Target, a phage head closure protein: MKYKSDINTCNSGIVSIGTDKKTKTKYGGQINVKSIGDLANVHRFFFEELSKRERDFLMVSALGHSLSMKIKIPFNTLVKSKQYAVIGKDLFTISYIDHDKYCENLFLYLESVTKDE

Starting nanobody (VHH): EVQLVESGGGLVRAGGSLRLSCAASLRTSDNTSRAMGWFRQDPGKEREFVAAINWNNGRTSYPDSVKGRFTISKDNARNAVYLQMNNLKPEDTAVYYCAVVVLYRSTGEFDEYWGQGTQVTVSS

Modelled complex:
Amino acid sequence: MKYKSDINTCNSGIVSIGTDKKTKTKYGGQINVKSIGDLANVHRFFFEELSKRERDFLMVSALGHSLSMKIKIPFNTLVKSKQYAVIGKDLFTISYIDHDKYCENLFLYLESVTKDE
Amino acid sequence: EVQLVESGGGLVRAGGSLRLSCAASLRTSDNTSRAMGWFRQDPGKEREFVAAINWNNGRTSYPDSVKGRFTISKDNARNAVYLQMNNLKPEDTAVYYCAVVVLYRSTGEFDEYWGQGTQVTVSS
């Protein structure tokens, strides 16, 4: 049986989406995005988390990325691939964006930002 | 049309290793992206993602359940992928399926192809 996640792991809520501020240190080095504070042009959307299908994993892999989370937000022209998304404390990059036939929704394919130390 | 030929399944004791192979009969044009991967299915359960590799840059991905134990690799010349499965557990018993996705960048369309599966059985 395919389990939808628990209420606490299959969320609807708010996603914050923005671009890298490209902030520099006092030494001239560029700060990597680690949290919402590192983002510019932040927009917030209600989202619904969607189940990941087998084809989604391979499709995102074909695009050169991995799939951590799939969400649906209302259709808009503000959100682009390669922007960052924040849900709670979790940071993601947007690997791929699709829409339904009548452009009512965007489907965002998110990849967790994993940091080694 | 793509045909996928899987091999390497079988019976192995817990703690042992197996290497699965999947060869694809596919020639692709420059205007495509593709990935190959492995999925598995236990009787009575949903099919589970196991591993994927991007054909162009070699980037891999795995779920936590197999990370550190399984490794996917590719052979460009043979148009094949491999799944090295180490430290096998009875829970890894399943039919393992090879799959490929070809994404056409100009249209955003993709084709997906699946093998017929190979049985892996891990005995205690």

The site centered on the target's helical residues E54, R55, F57, L58, M59, S61 and A62, along with loop residues G64 to S66 and strand residue E111. Numbering is sequential along each chain, not an antibody scheme, and residues are the binder's unless assigned to the target. All structures and binding effects here are model predictions, and experiments might show something different.

The first variant combined R34->H in CDR1 with R59->D in CDR2. R34 grazed target A62, while R59 hydrogen-bonded to the backbone of target G64 and formed a salt bridge with target E111. The result was a predicted loss, with no reliable placement on the target. Aspartate probably repelled the glutamate that arginine had attracted, though R34->H may have contributed.

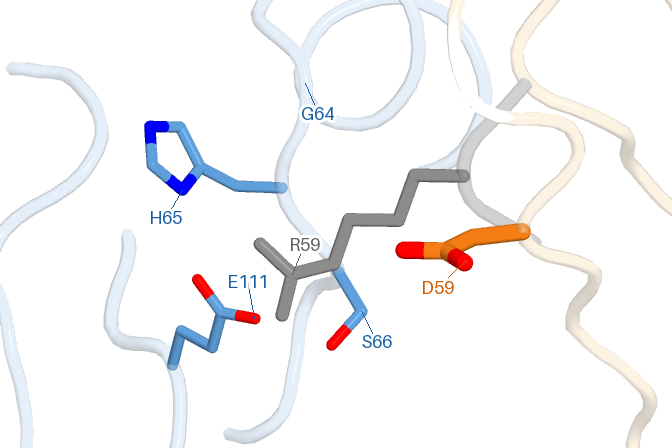
R59->D near target G64, H65, S66 and E111, with the old side chain gray, the new one orange and target residues blue. In every panel, a dashed line is a polar contact in that particular model; some don't hold up in repeat predictions, and the text doesn't count them.

S33->G in CDR1 came with L103->N and F110->Y in CDR3. S33 brushed target A62, and L103 and F110 rested on target L63 and M59, respectively. This variant was predicted to bind worse, and its position was uncertain. Adding polar groups at greasy contacts may have been costly.

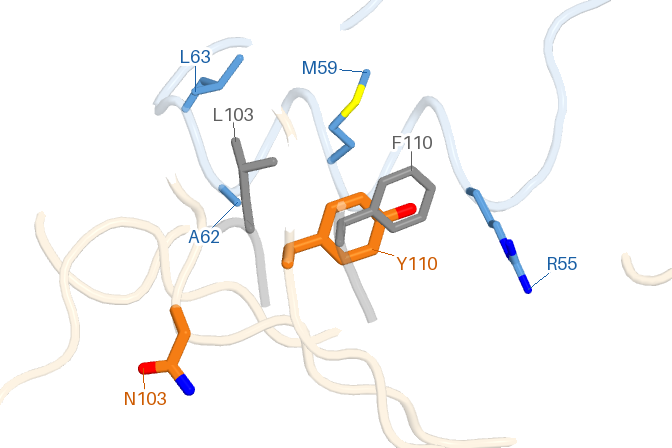
F110->Y and L103->N near target R55, M59, A62 and L63.

Next came N56->S, R59->K and L103->F. CDR2's N56 had no lasting contact, R59 held target G64 and E111, and L103 lay against target L63. The variant came out ahead in the prediction and became the current lead. K59 kept the salt bridge without the hydrogen bond, and F103 stayed on target L63. S33 gained a backbone hydrogen bond from target A62 and V101 packed against that residue, while framework W114 left target E54. Preserving charge and hydrophobicity probably helped, but no edit was isolated.

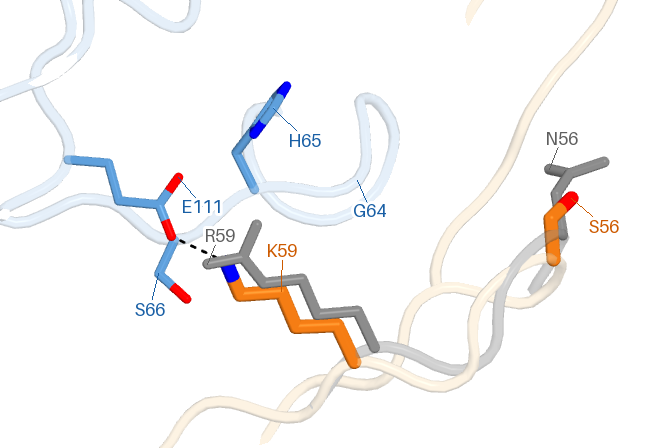
R59->K and N56->S with target G64, H65, S66 and E111.

R34->L, A52->V and Y104->H followed. R34 skimmed target A62, CDR2's A52 scarcely reached target L58 and S61, and CDR3's Y104 made no steady contact. A predicted gain made this the current lead. V52 now packed against both target residues, suggesting that its branched side chain filled spare room. A99 met target L58 and W114 returned to target E54. N54 gained a backbone hydrogen bond with target S61 but lost target A62 and G64, and V101 also left target A62.

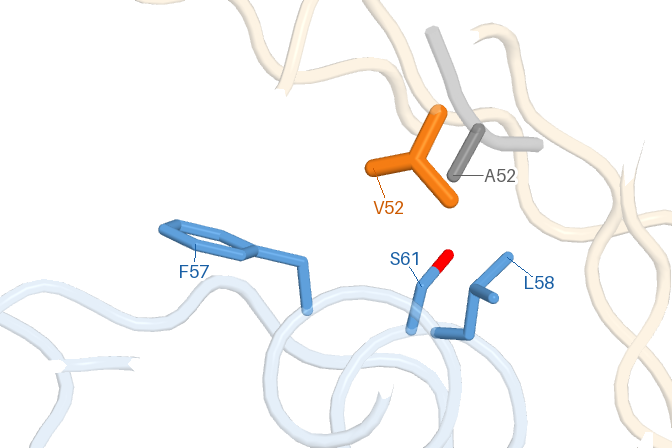
A52->V beside target F57, L58 and S61.

T107->L and E109->G changed CDR3 residues that stood clear of the target. The pair was predicted to be deleterious. Neither new residue engaged, and although framework R47 gained a salt bridge with target E54, the contacts did not explain the loss.

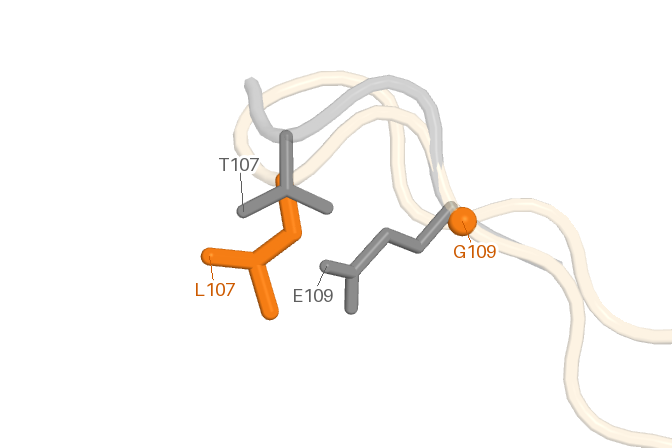
T107->L and E109->G, with no target residue close enough to draw.

In CDR3, V101->Y was paired with D111->G. V101 sat on target L58 and M59, and D111 had no regular partner. The prediction was essentially unchanged, and the current lead stayed. Y101 additionally reached target R55 and A62, but F103 lost target L63, F110 lost target M59, and S33 traded its hydrogen bond for packing. The larger ring apparently gained contacts at its neighbors' expense.

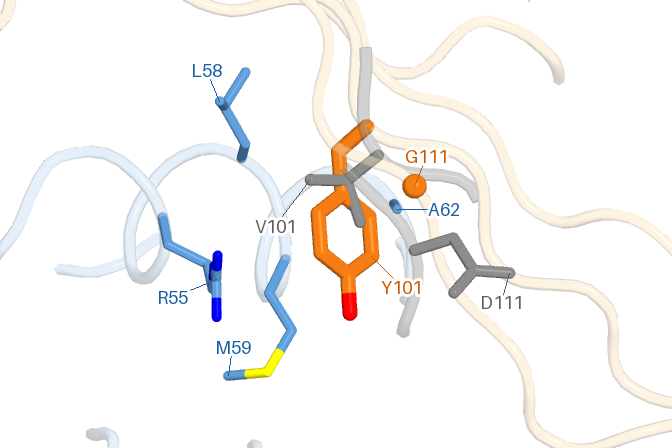
V101->Y and D111->G with target R55, L58, M59 and A62.

Another variant joined T32->S in CDR1 to F110->Y and D111->G. Of the old residues, only F110 was engaged, lying against target M59, L63 and Y96. A large predicted loss followed. Y110 touched target R55 and M59 but not L63 or Y96, and V101 slipped off target M59. Thinner hydrophobic packing was a plausible cause, perhaps compounded by a flexible glycine next door.

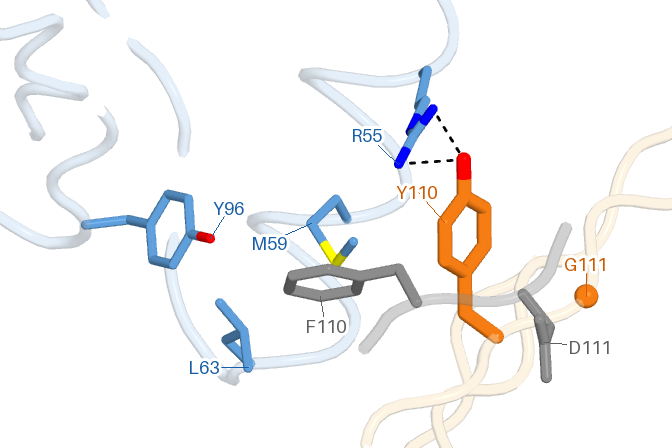
F110->Y and D111->G with target R55, M59, L63 and Y96.

L34->Y and K59->H altered a light contact with target A62 and a lysine that lay on target H65 and paired with target E111. This variant came out behind in the prediction. Y34 still only grazed target A62, while H59 rested on target S66 without a salt bridge. Shorter and mostly uncharged, histidine was probably a poor partner for the glutamate.

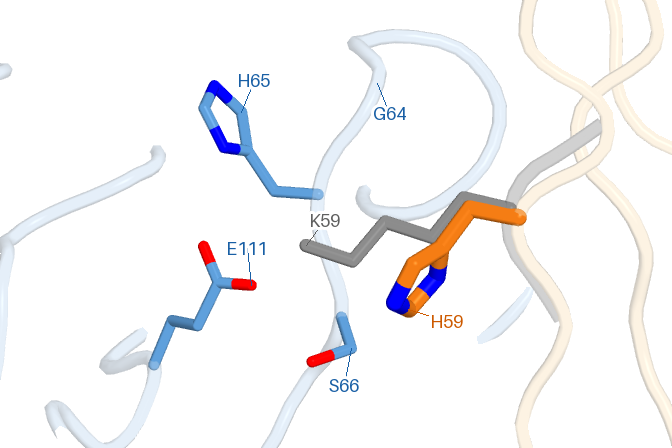
K59->H near target G64, H65, S66 and E111.

V101->Y, E109->G and F110->Y were then combined. V101 covered target L58 and M59, E109 was free, and F110 contacted target M59, L63 and Y96. The set was predicted to be neutral and was not kept. Y101 again spread to target R55 and A62, while Y110 exchanged the old packing for contact and a hydrogen bond with target R55. N54 replaced S33 in bonding to target A62. Gains and losses may have canceled.

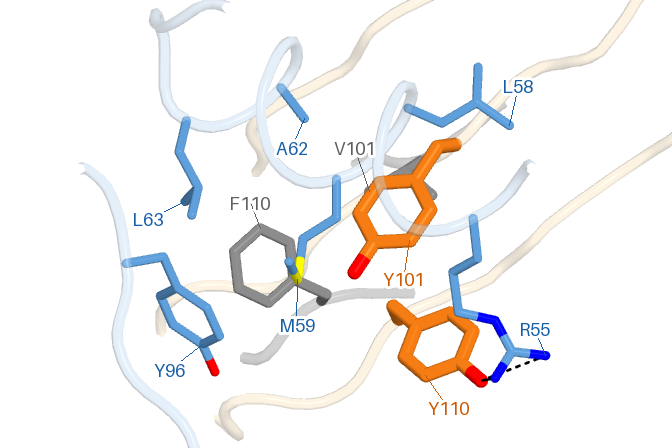
V101->Y and F110->Y with target R55, L58, M59, A62, L63 and Y96.

S33->D, V101->F and F110->L replaced a hydrogen-bond partner of the target A62 backbone and the residues covering target L58, M59, L63 and Y96. The variant was predicted to bind far worse, and no dependable complex emerged. Aspartate may have disfavored a nearby backbone carbonyl, but the reshaped CDR3 could equally have been responsible.

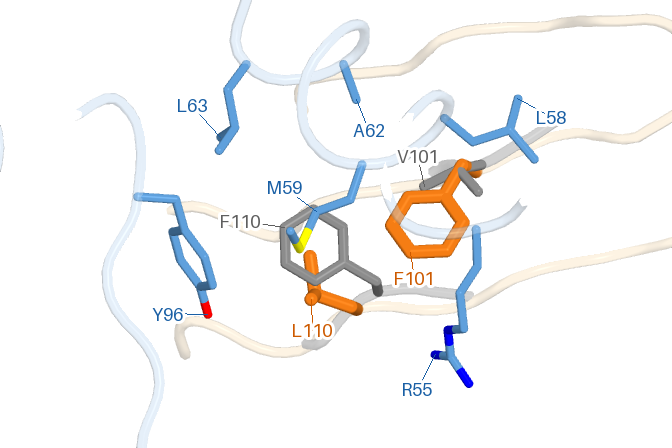
V101->F and F110->L near target R55, L58, M59, A62, L63 and Y96.

S33->I accompanied V101->Y, with S33 bonded to target A62 and V101 on target L58 and M59 beforehand. This pair was predicted to be beneficial and became the current lead. Y101 spanned target R55, L58, M59 and A62, while I33 made no steady contact. L34 settled onto target A62 and K59 bonded to the target G64 backbone, although F103 and F110 lost target L63 and F110 left target M59. Since earlier Y101 variants were neutral, the gain seemingly depended on the accompanying edits, with I33 perhaps repositioning CDR1.

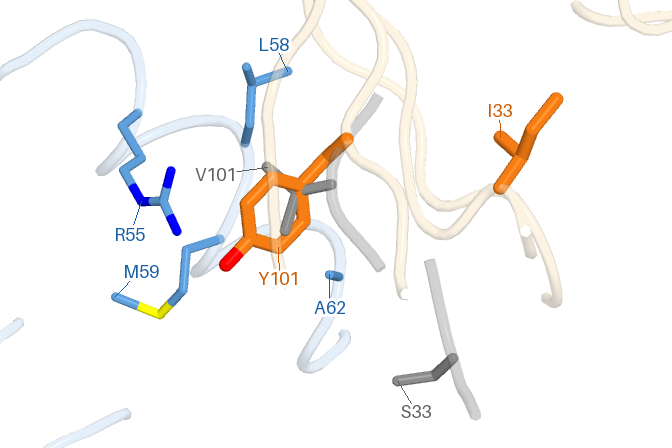
V101->Y and S33->I with target R55, L58, M59 and A62.

V102->G, G108->Y and F110->Y all fell in CDR3. V102 and G108 lacked stable contacts, and F110 now hydrogen-bonded to target R55 through its backbone. Predicted binding hardly moved, so the current lead stood. Y110 retained that bond, which presumably did not depend on the ring, and the other new residues stayed unengaged.

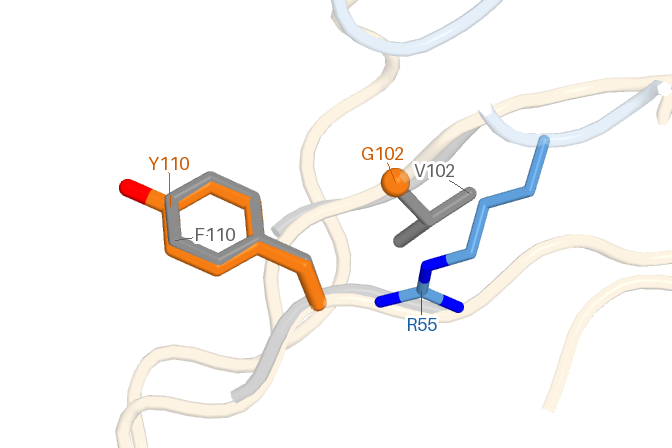
F110->Y and V102->G with target R55.

S61->G in CDR2 was tried with A99->P and F110->Y in CDR3. Binder S61 brushed target S66, A99 packed against target L58, and F110 bonded to target R55. The variant came out far behind in the prediction. Those contacts persisted, but framework F39 lost target L58. As F110->Y had just been tolerated, proline distorting the base of CDR3 was a plausible cause, though the glycine could not be excluded.

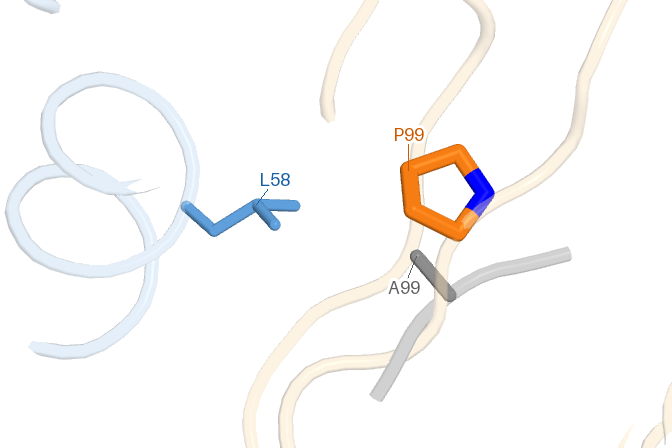
A99->P beside target L58.

L34->Y was paired with E112->G. L34 rested on target A62, and CDR3's E112 lay against target R55 and formed a salt bridge with it. The predicted loss was large, and the binder could not be placed reliably. Removing the charge pair probably hurt, although Y34 had also appeared in an earlier losing variant.

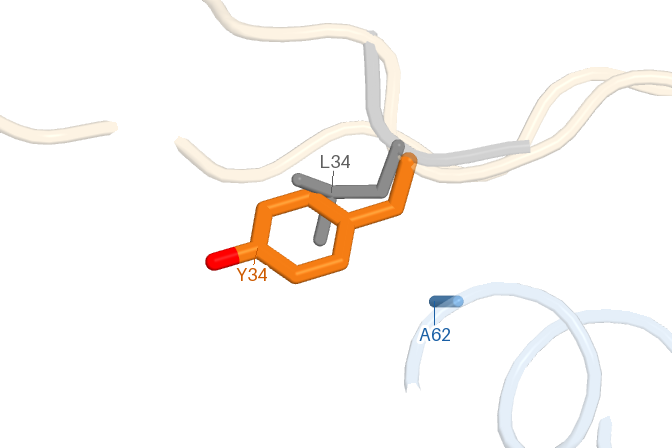
L34->Y near target A62, with the variant laid onto the earlier design's pose.

T32->S and G108->Y changed positions with no persistent target contact. Together they were predicted to be neutral and were not kept. Both new residues remained unengaged, which likely explained the lack of effect.

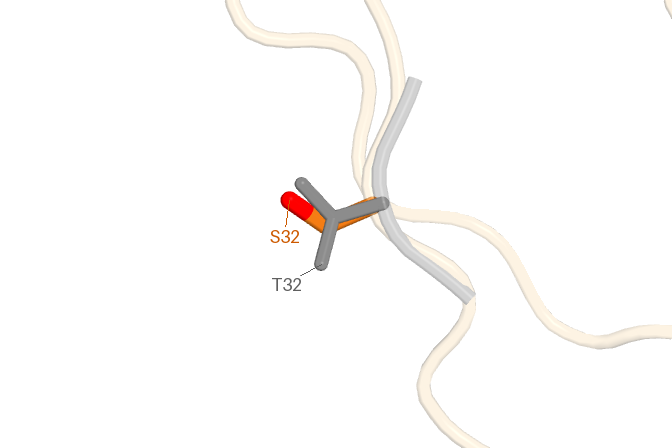
T32->S, with no target residue close enough to draw.

The best design overall carried S33->I, R34->L, A52->V, N56->S, R59->K, V101->Y, L103->F and Y104->H. It was predicted to bind far better than the start, with moderate confidence in its interface.

Final sequence: EVQLVESGGGLVRAGGSLRLSCAASLRTSDNTILAMGWFRQDPGKEREFVAVINWSNGKTSYPDSVKGRFTISKDNARNAVYLQMNNLKPEDTAVYYCAVYVFHRSTGEFDEYWGQGTQVTVSS

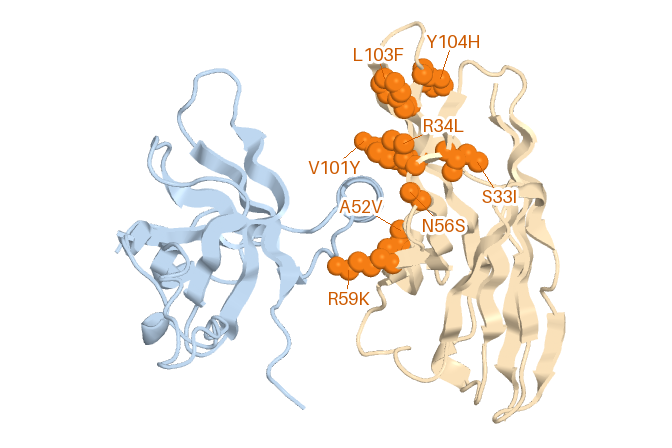
The whole final complex, with the target pale blue, the binder pale orange and side chains that differ from the start as orange spheres.

The predictions favored hydrophobic cover along the target helix: F39 and F49 on target F57; F39, V52, A99 and Y101 around target L58; and L34 and small A35 at target A62. Framework R47 and W114 lay against target E54, and N54 hydrogen-bonded to target S61. Tyrosine at 101 gave broad coverage, but came out ahead only alongside I33.

Around that core, the predictions favored complementary charges: lysine or arginine at binder 59 for target E111, and glutamate at binder 112 for target R55. Position 110 tolerated phenylalanine or tyrosine when Y101 was present. Disfavored, though always in combination with other edits, were losing either salt bridge, proline at 99, tyrosine or histidine at 34, aspartate or glycine at 33, and asparagine at 103.